User: The target is a DUF4403 family protein.

Target sequence: MNCETLGVAEAGNLRYCQINDNIMKLAITYAELQNYVASHFHKTVNLGYVNGATVSVSVPIKVLGFTKSVSINLIVKKIEGTDLFLSYGGKMGIDMLVSPAISYAKKLVPEKAGWVEQMPGNIVKLRLGDIDKLQKVFEKLKLDNILFEQGNIGIEMSLVY

Starting binder: SDEFEEISRYFAENGIFKDPESAYRFFVEFLDLLSDDDEDEDEEEYEERYYELKERYFASDEN

Predicted complex (target, then binder):
């Protein structure tokens, strides 16, 4: 098993491990992803491991002198090509927050939020193949799985020829 | 403040609330409901409180 650091993003290091000739795993820590969101969407988020398919997202919201922390769970439902489908929430009415948050993100950073799409049934679709930094990766690698781990998010990929 | 204004505008544009003030009041109380989700509250109690918020602030055709 070979592991290398792929490079330094402003938020941290990306690294990958080749598990065998055809399978590779990228890892990004929760802190690195949090810093990416802060840099590109100008929002503070706190990510927490829940289980292999679930991560919690907590966002502090400031309203007229109040600061409230709102948490949701994001659950990996499926992967189609380079599209990742996440289920969110569990609480009744949580879409009352998720929908305007997506709309706001699209207004704030339209060129970077274009790969995020809200779907019916409390699903968010992430078109990862539309993210500039990932396009070159997906030219050679098929996205097989997303696995949440205690310290990082694992992205399993295989070679495509 | 900018985040709150955008959220209130979204609710008002969807036609769910009569005006932005109703959306604002709903949103503030809904955030409190979500933030109080801790010890002893079960899913049924949460849902009842959520329905009470909808009844209070969602648009009604009643005059």
């Amino acid at each position: 098993m070979n592991c290398e650091t792929l490079g330094v993003a402003e938020a941290g290091n990306l690294r990958y491990c080749q598990i065998n000739d055809n399978i590779m795993k990228l890892a990004i820590t929760y802190a690195e992803l949090q810093n990416y969101v802060a840099s590109h969407f100008h929002k503070t988020v706190n990510l927490g491991y829940v289980n292999g398919a679930t991560v919690s997202v907590s966002v502090p919201i400031k309203v007229l002198g109040f600061t409230k922390s709102v948490s949701i769970n994001l659950i990996v439902k499926k992967i189609e090509g380079t599209d990742l489908f996440l289920s969110y929430g569990g609480k009744m009415g949580i879409d009352m927050l998720v929908s305007p948050a997506i709309s706001y993100a699209k207004k704030l950073v339209p060129e970077k939020a274009g790969w995020v799409e809200q779907m019916p049934g409390n699903i968010v679709k992430l078109r990862l193949g539309d993210i500039d930094k990932l396009q070159k990766v997906f030219e050679k690698l098929k996205l097989d799985n997303i696995l949440f781990e205690q310290g990082n998010i694992g992205i399993e990929m295989s070679l495509v020829y | 403040s900018d985040e709150f204004e955008e959220i209130s505008r979204y609710f008002a544009e969807n036609g769910i609330f009569k005006d932005p003030e109703s959306a604002y009041r709903f949103f503030v109380e809904f955030l409190d409901l979500l933030s109080d989700d801790d010890e002893d509250e079960d899913e049924e109690e949460y849902e009842e409180r959520y329905y009470e918020l909808k009844e209070r602030y969602f648009a009604s055709d009643e005059n």

Expert: All structures here, and all verdicts on whether an edit helps binding, are computed rather than measured.

User: Take Y10G+F11M+Y46M+F58L. Binder Tyr10 touches target Ser99, Pro100 and Ser103; binder Phe11 and Phe58 meet target Met96; binder Tyr46 meets target Lys91 and Met92. Is predicted binding stronger or weaker?

Expert: Weaker, as modelled, so the starting design remains the reference. No reliable pose emerges. Removing so much aromatic surface probably hurts, though no single edit can be blamed.

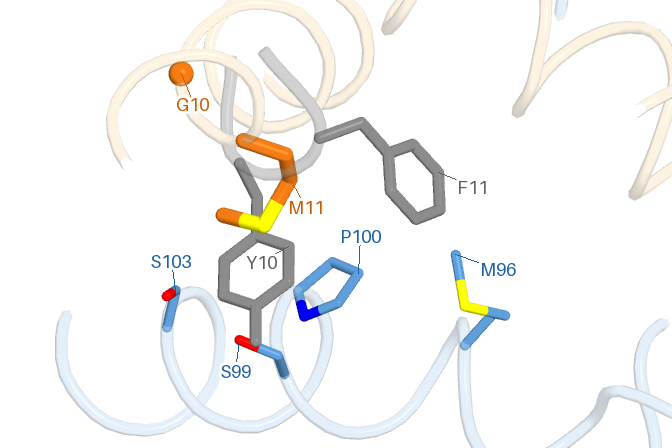
F11M and Y10G near target Met96, Ser99, Pro100 and Ser103, with old side chains gray, new ones orange and target residues blue. Here and below, any dashes link polar atoms that lie close in one sampled model; the text follows the consensus of the predictions, so the two can differ.

User: D2T changes a binder loop residue with no steady target contact. Would you keep it or drop it?

Expert: Either way; predicted binding hardly shifts, and the reference stays. Thr2 only grazes target Tyr104.

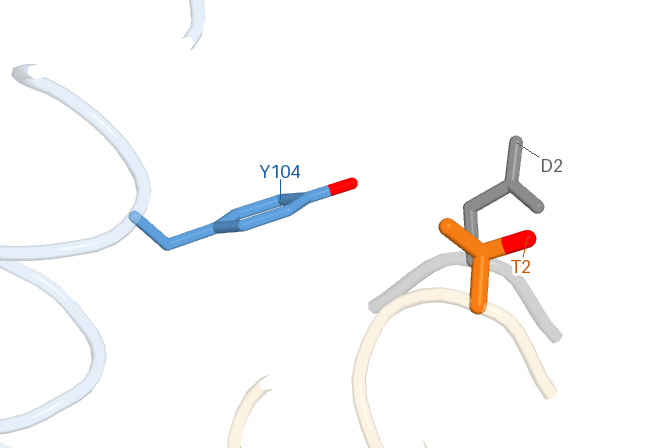
D2T beside target Tyr104.

User: Evaluate I16V+L31I. Binder loop residue Ile16 brushes target Met96; Leu31, in binder helix 2, touches target Ile61, Val63 and Leu97.

Expert: It is predicted to outperform the reference and replaces it. Val16 makes no steady contact. Ile31 trades target Ile61 for Lys68 and Val70, and binder Leu34 also reaches Val70. Isoleucine's branching may suit these strands, but neither edit is isolated.

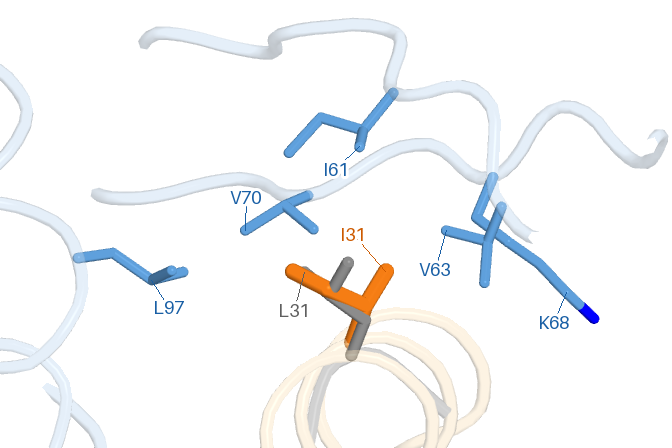
L31I among target Ile61, Val63, Lys68, Val70 and Leu97.

User: Glu55, in binder helix 3, has no steady target contact. Does E55R show enhanced predicted affinity?

Expert: No, the prediction is diminished affinity. Arg55 finds no partner either, and binder Phe30 loses target Leu97. The contacts don't explain how this edit acts.

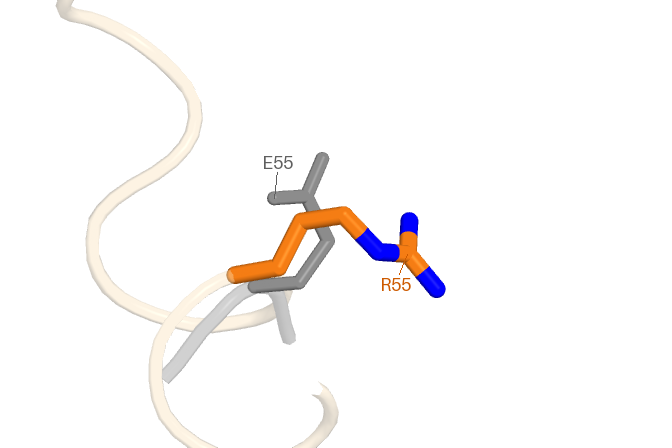
E55R, with no target residue close enough to draw.

User: Consider D32N+L34V+E47K+Y50F. Binder Asp32 salt-bridges target Lys68; Leu34 touches target Val70, Lys91, Ile94 and Leu97; Glu47 and Tyr50 meet target Met92. Stronger or weaker?

Expert: Predicted weaker. The salt bridge becomes a hydrogen bond and Val34 loses target Lys91 and Leu97, although Lys47 keeps target Met92 and Phe50 adds target Met96. Lost charge pairing and shorter reach may both contribute.

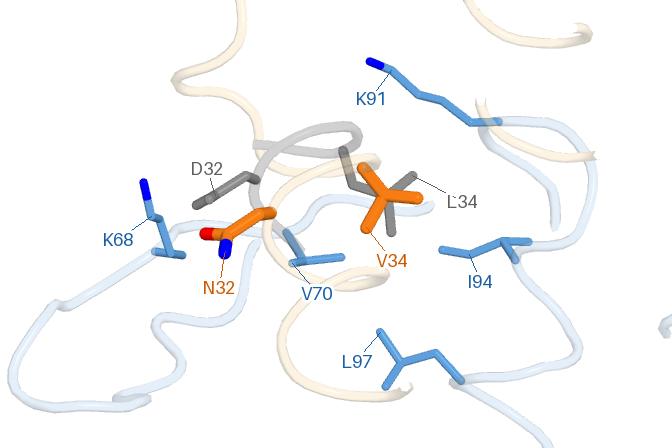
L34V and D32N near target Lys68, Val70, Lys91, Ile94 and Leu97.

User: Phe30, in binder helix 2, rests against target Gly93 and Leu97. Keep F30K or drop it?

Expert: Drop it; predicted binding suffers badly, and the binder cannot be placed reliably. Lysine likely brings an unpaired charge into a nonpolar patch.

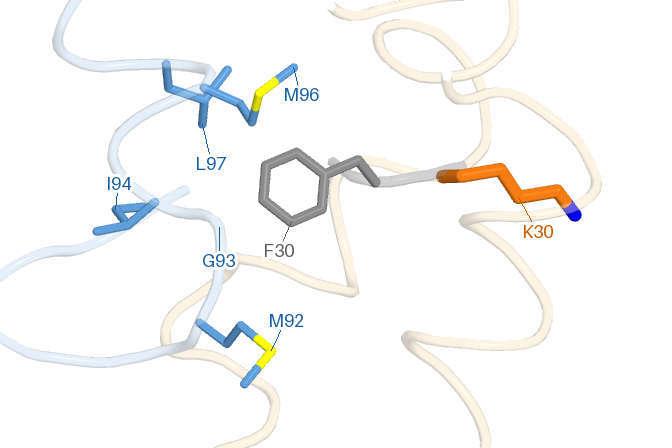
F30K laid onto the reference pose, near target Gly93, Met96 and Leu97.

User: Evaluate F4Y+F17W. Phe4, in binder helix 1, touches target Ile61 and Val63; binder loop residue Phe17 touches target Met96.

Expert: It is expected to underperform the reference. Tyr4 merely brushes target Lys62, and Trp17 has no steady contact. The larger, more polar rings may fit these hydrophobic spots poorly.

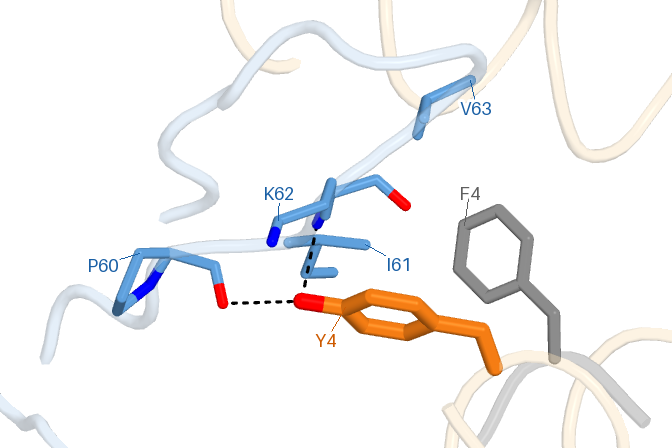
F4Y beside target Pro60, Ile61, Lys62 and Val63.

User: In D2N+F11Y+F26L+E39D, binder Asp2 and Glu39 start without steady contacts, Phe11 touches target Met96 and Pro100, and Phe26 touches target Met96. Is predicted affinity enhanced?

Expert: No, computed affinity is greatly diminished. Tyr11 hydrogen-bonds to the target backbone at Leu97 and Ala101, but binder positions 11, 17, 26 and 27 all lose target Met96. That loss may dominate, even though binder Phe30 now reaches it.

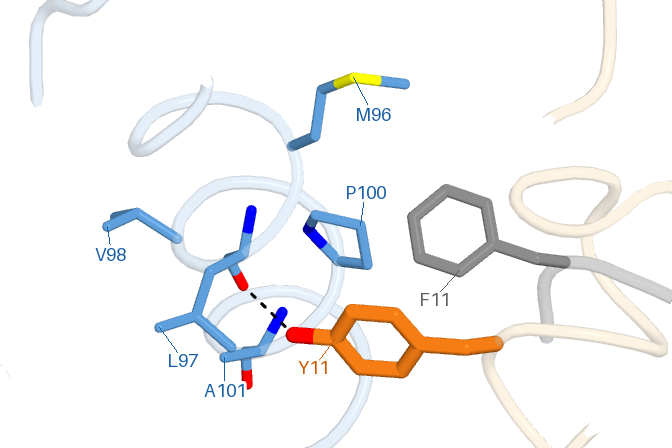
F11Y near target Met96, Leu97, Pro100 and Ala101.

User: F30G removes the binder ring lying on target Gly93 and Leu97. Stronger or weaker?

Expert: Predicted far weaker, with no dependable pose. Glycine adds no charge, so the ring itself probably matters; glycine may also loosen the helix.

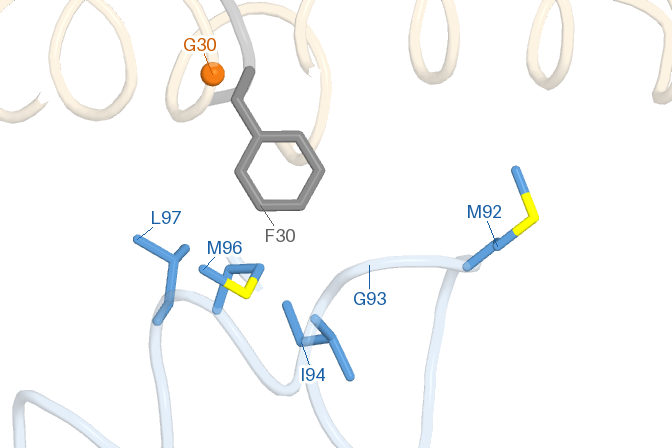
F30G near target Gly93, Met96 and Leu97.

User: Phe11, in binder helix 1, sits against target Met96 and Pro100. Keep F11H or drop it?

Expert: Keep it; predicted binding improves greatly, making this the reference. His11 still touches target Met96 and now hydrogen-bonds to its backbone, while binder Glu6 gains a salt bridge to target Lys43. Histidine seems compact enough to add a polar bond while staying on Met96, which the longer tyrosine leaves.

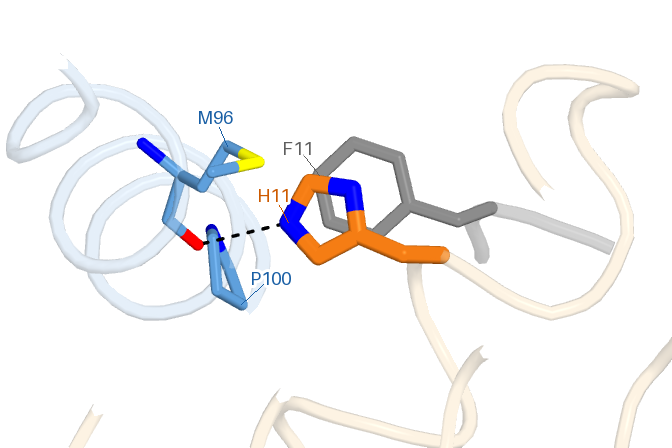
F11H beside target Met96 and Pro100.

User: Evaluate F4L+E6D+F26Y+V28I. Binder Phe4 touches target Val63, Glu6 pairs with target Lys43, Phe26 meets target Met96, and Val28 meets target Val63 and Leu64.

Expert: It is predicted to match the reference, which stays. The shorter Asp6 loses the salt bridge, while the other replacements keep their partners, suggesting tolerance for similar side chains.

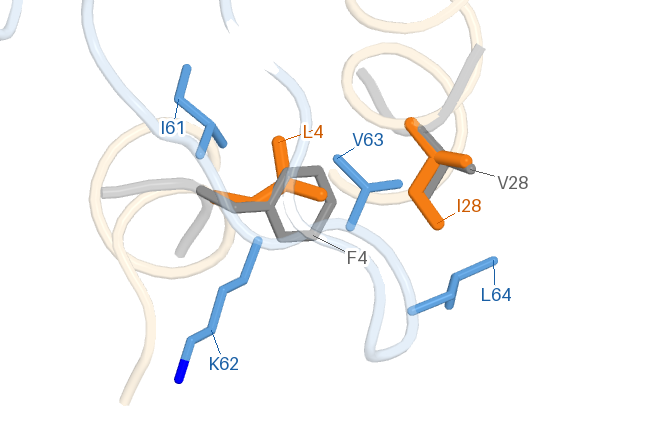
F4L and V28I near target Val63 and Leu64.

User: Consider F4V+I7F+L34F+Y46L. Binder Phe4 touches target Val63; Ile7, target Leu97 and Pro100; Leu34, target Val70, Ile94 and Leu97; Tyr46, target Lys91 and Met92. Is predicted affinity enhanced?

Expert: No, it is modelled as diminished. Leu46 loses tyrosine's packing and its hydrogen bond to the target's Met92 backbone, and Val4 only skims the target. Both new rings make contacts, but apparently cannot compensate.

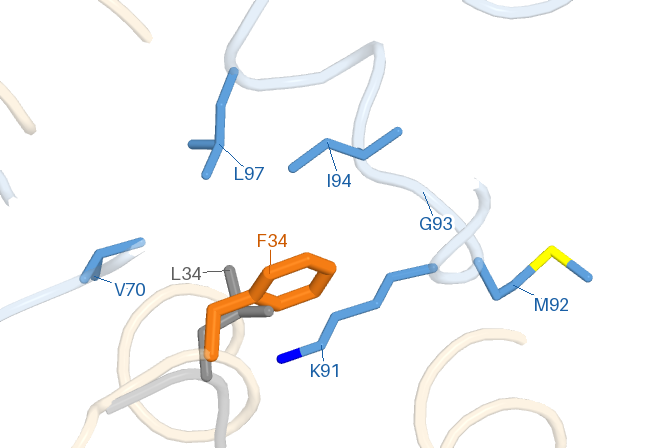
L34F near target Val70, Lys91, Ile94 and Leu97.

User: E6L replaces the binder glutamate that salt-bridges target Lys43. Stronger or weaker?

Expert: Neither; predicted binding is about equal, and the reference stays. Leu6 lies against target Pro100 and Tyr104, perhaps offsetting the lost bridge.

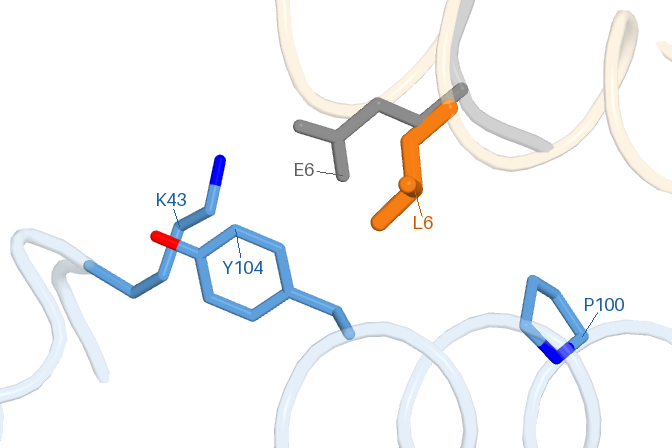
E6L near target Lys43, Pro100 and Tyr104.

User: In D2T+V28A+D36V+E41V, binder Val28 starts against target Val63 and Leu64; the others are loop residues without steady contacts. Keep or drop?

Expert: Keep it as the new reference; predicted binding improves. Thr2 grazes target Lys62, Ala28 grazes target Val63, and neither new valine makes steady contact. The contacts don't explain the gain.

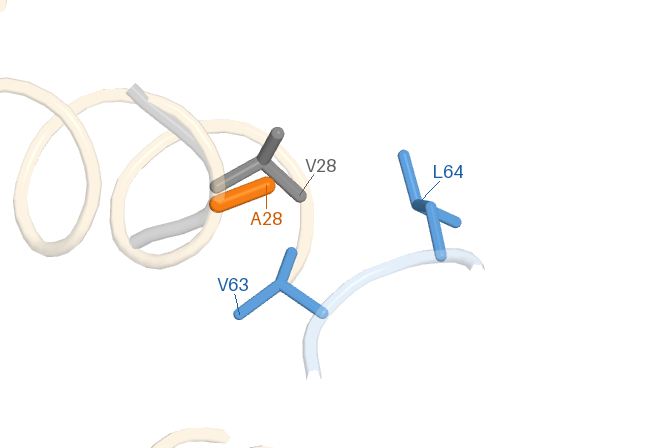
V28A beside target Val63 and Leu64.

User: Evaluate Y10D+F30Y+I31V+Y51L. Binder Tyr10 touches target Ser99, Pro100 and Ser103; Phe30, target Gly93, Met96 and Leu97; Ile31, target Ile61, Val63 and Lys68; Tyr51, target Met92.

Expert: It is predicted to fall far below the reference. Asp10 disengages, Val31 trades target Ile61 and Val63 for Val70, and binder His11 loses its hydrogen bond. Tyr30 bonds to the target backbone at Met92 and Ile94 but leaves Met96. The combined losses probably outweigh those new bonds.

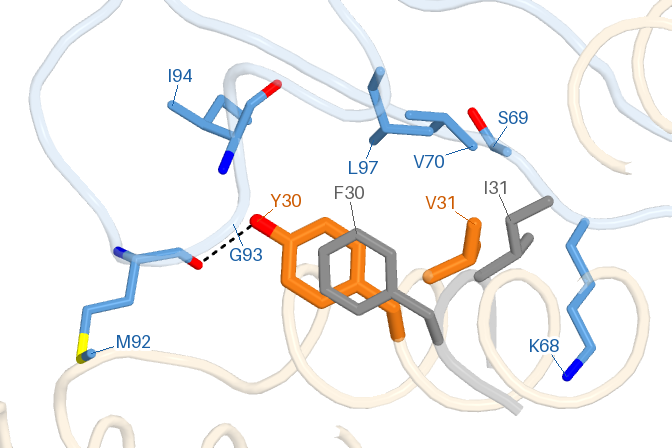
F30Y and I31V near target Lys68, Val70, Met92, Ile94 and Leu97.

User: Binder Glu6 pairs with target Lys43, and binder Tyr51 touches target Met92. Does E6L+Y51R show enhanced predicted affinity?

Expert: No, computed affinity is comparable, so the reference stays. Leu6 meets target Tyr104, and Arg51 keeps target Met92, plausibly through its nonpolar stem.

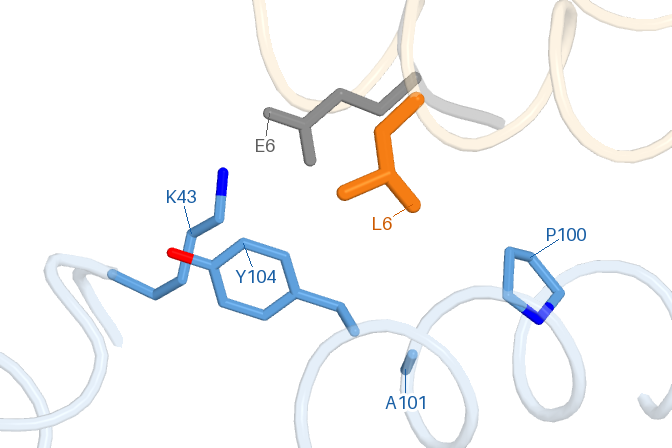
E6L near target Lys43, Pro100, Ala101 and Tyr104.

User: Which design is best overall, and what does this target want?

Expert: The best carries D2T+F11H+I16V+V28A+L31I+D36V+E41V and is predicted to bind far better than the start.

Final binder: STEFEEISRYHAENGVFKDPESAYRFFAEFIDLLSVDDEDVDEEEYEERYYELKERYFASDEN

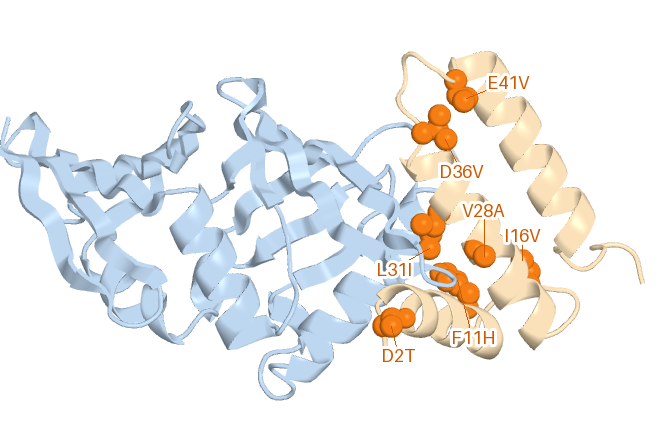
The final complex, target pale blue and binder pale orange, with side chains that differ from the start as orange spheres.

The predictions favor hydrophobic cover over the target from Met92 to Pro100, especially Met96 and Leu97. Single edits give the clearest lessons: binder position 30 favors phenylalanine over lysine or glycine, and position 11 favors histidine, which combines packing with a backbone hydrogen bond.

Evidence from combined edits is less certain. It supports binder aromatics at 10, 26 and 46, Ile31 and Leu34 against the target strands, and Asp32 opposite target Lys68. Binder positions 6 and 51 appear more forgiving.

The predictions argue against stripping those aromatics, uncovering target Met96, or putting arginine at binder position 55. Extra hydrogen bonds are not expected to rescue a variant that gives up its central packing.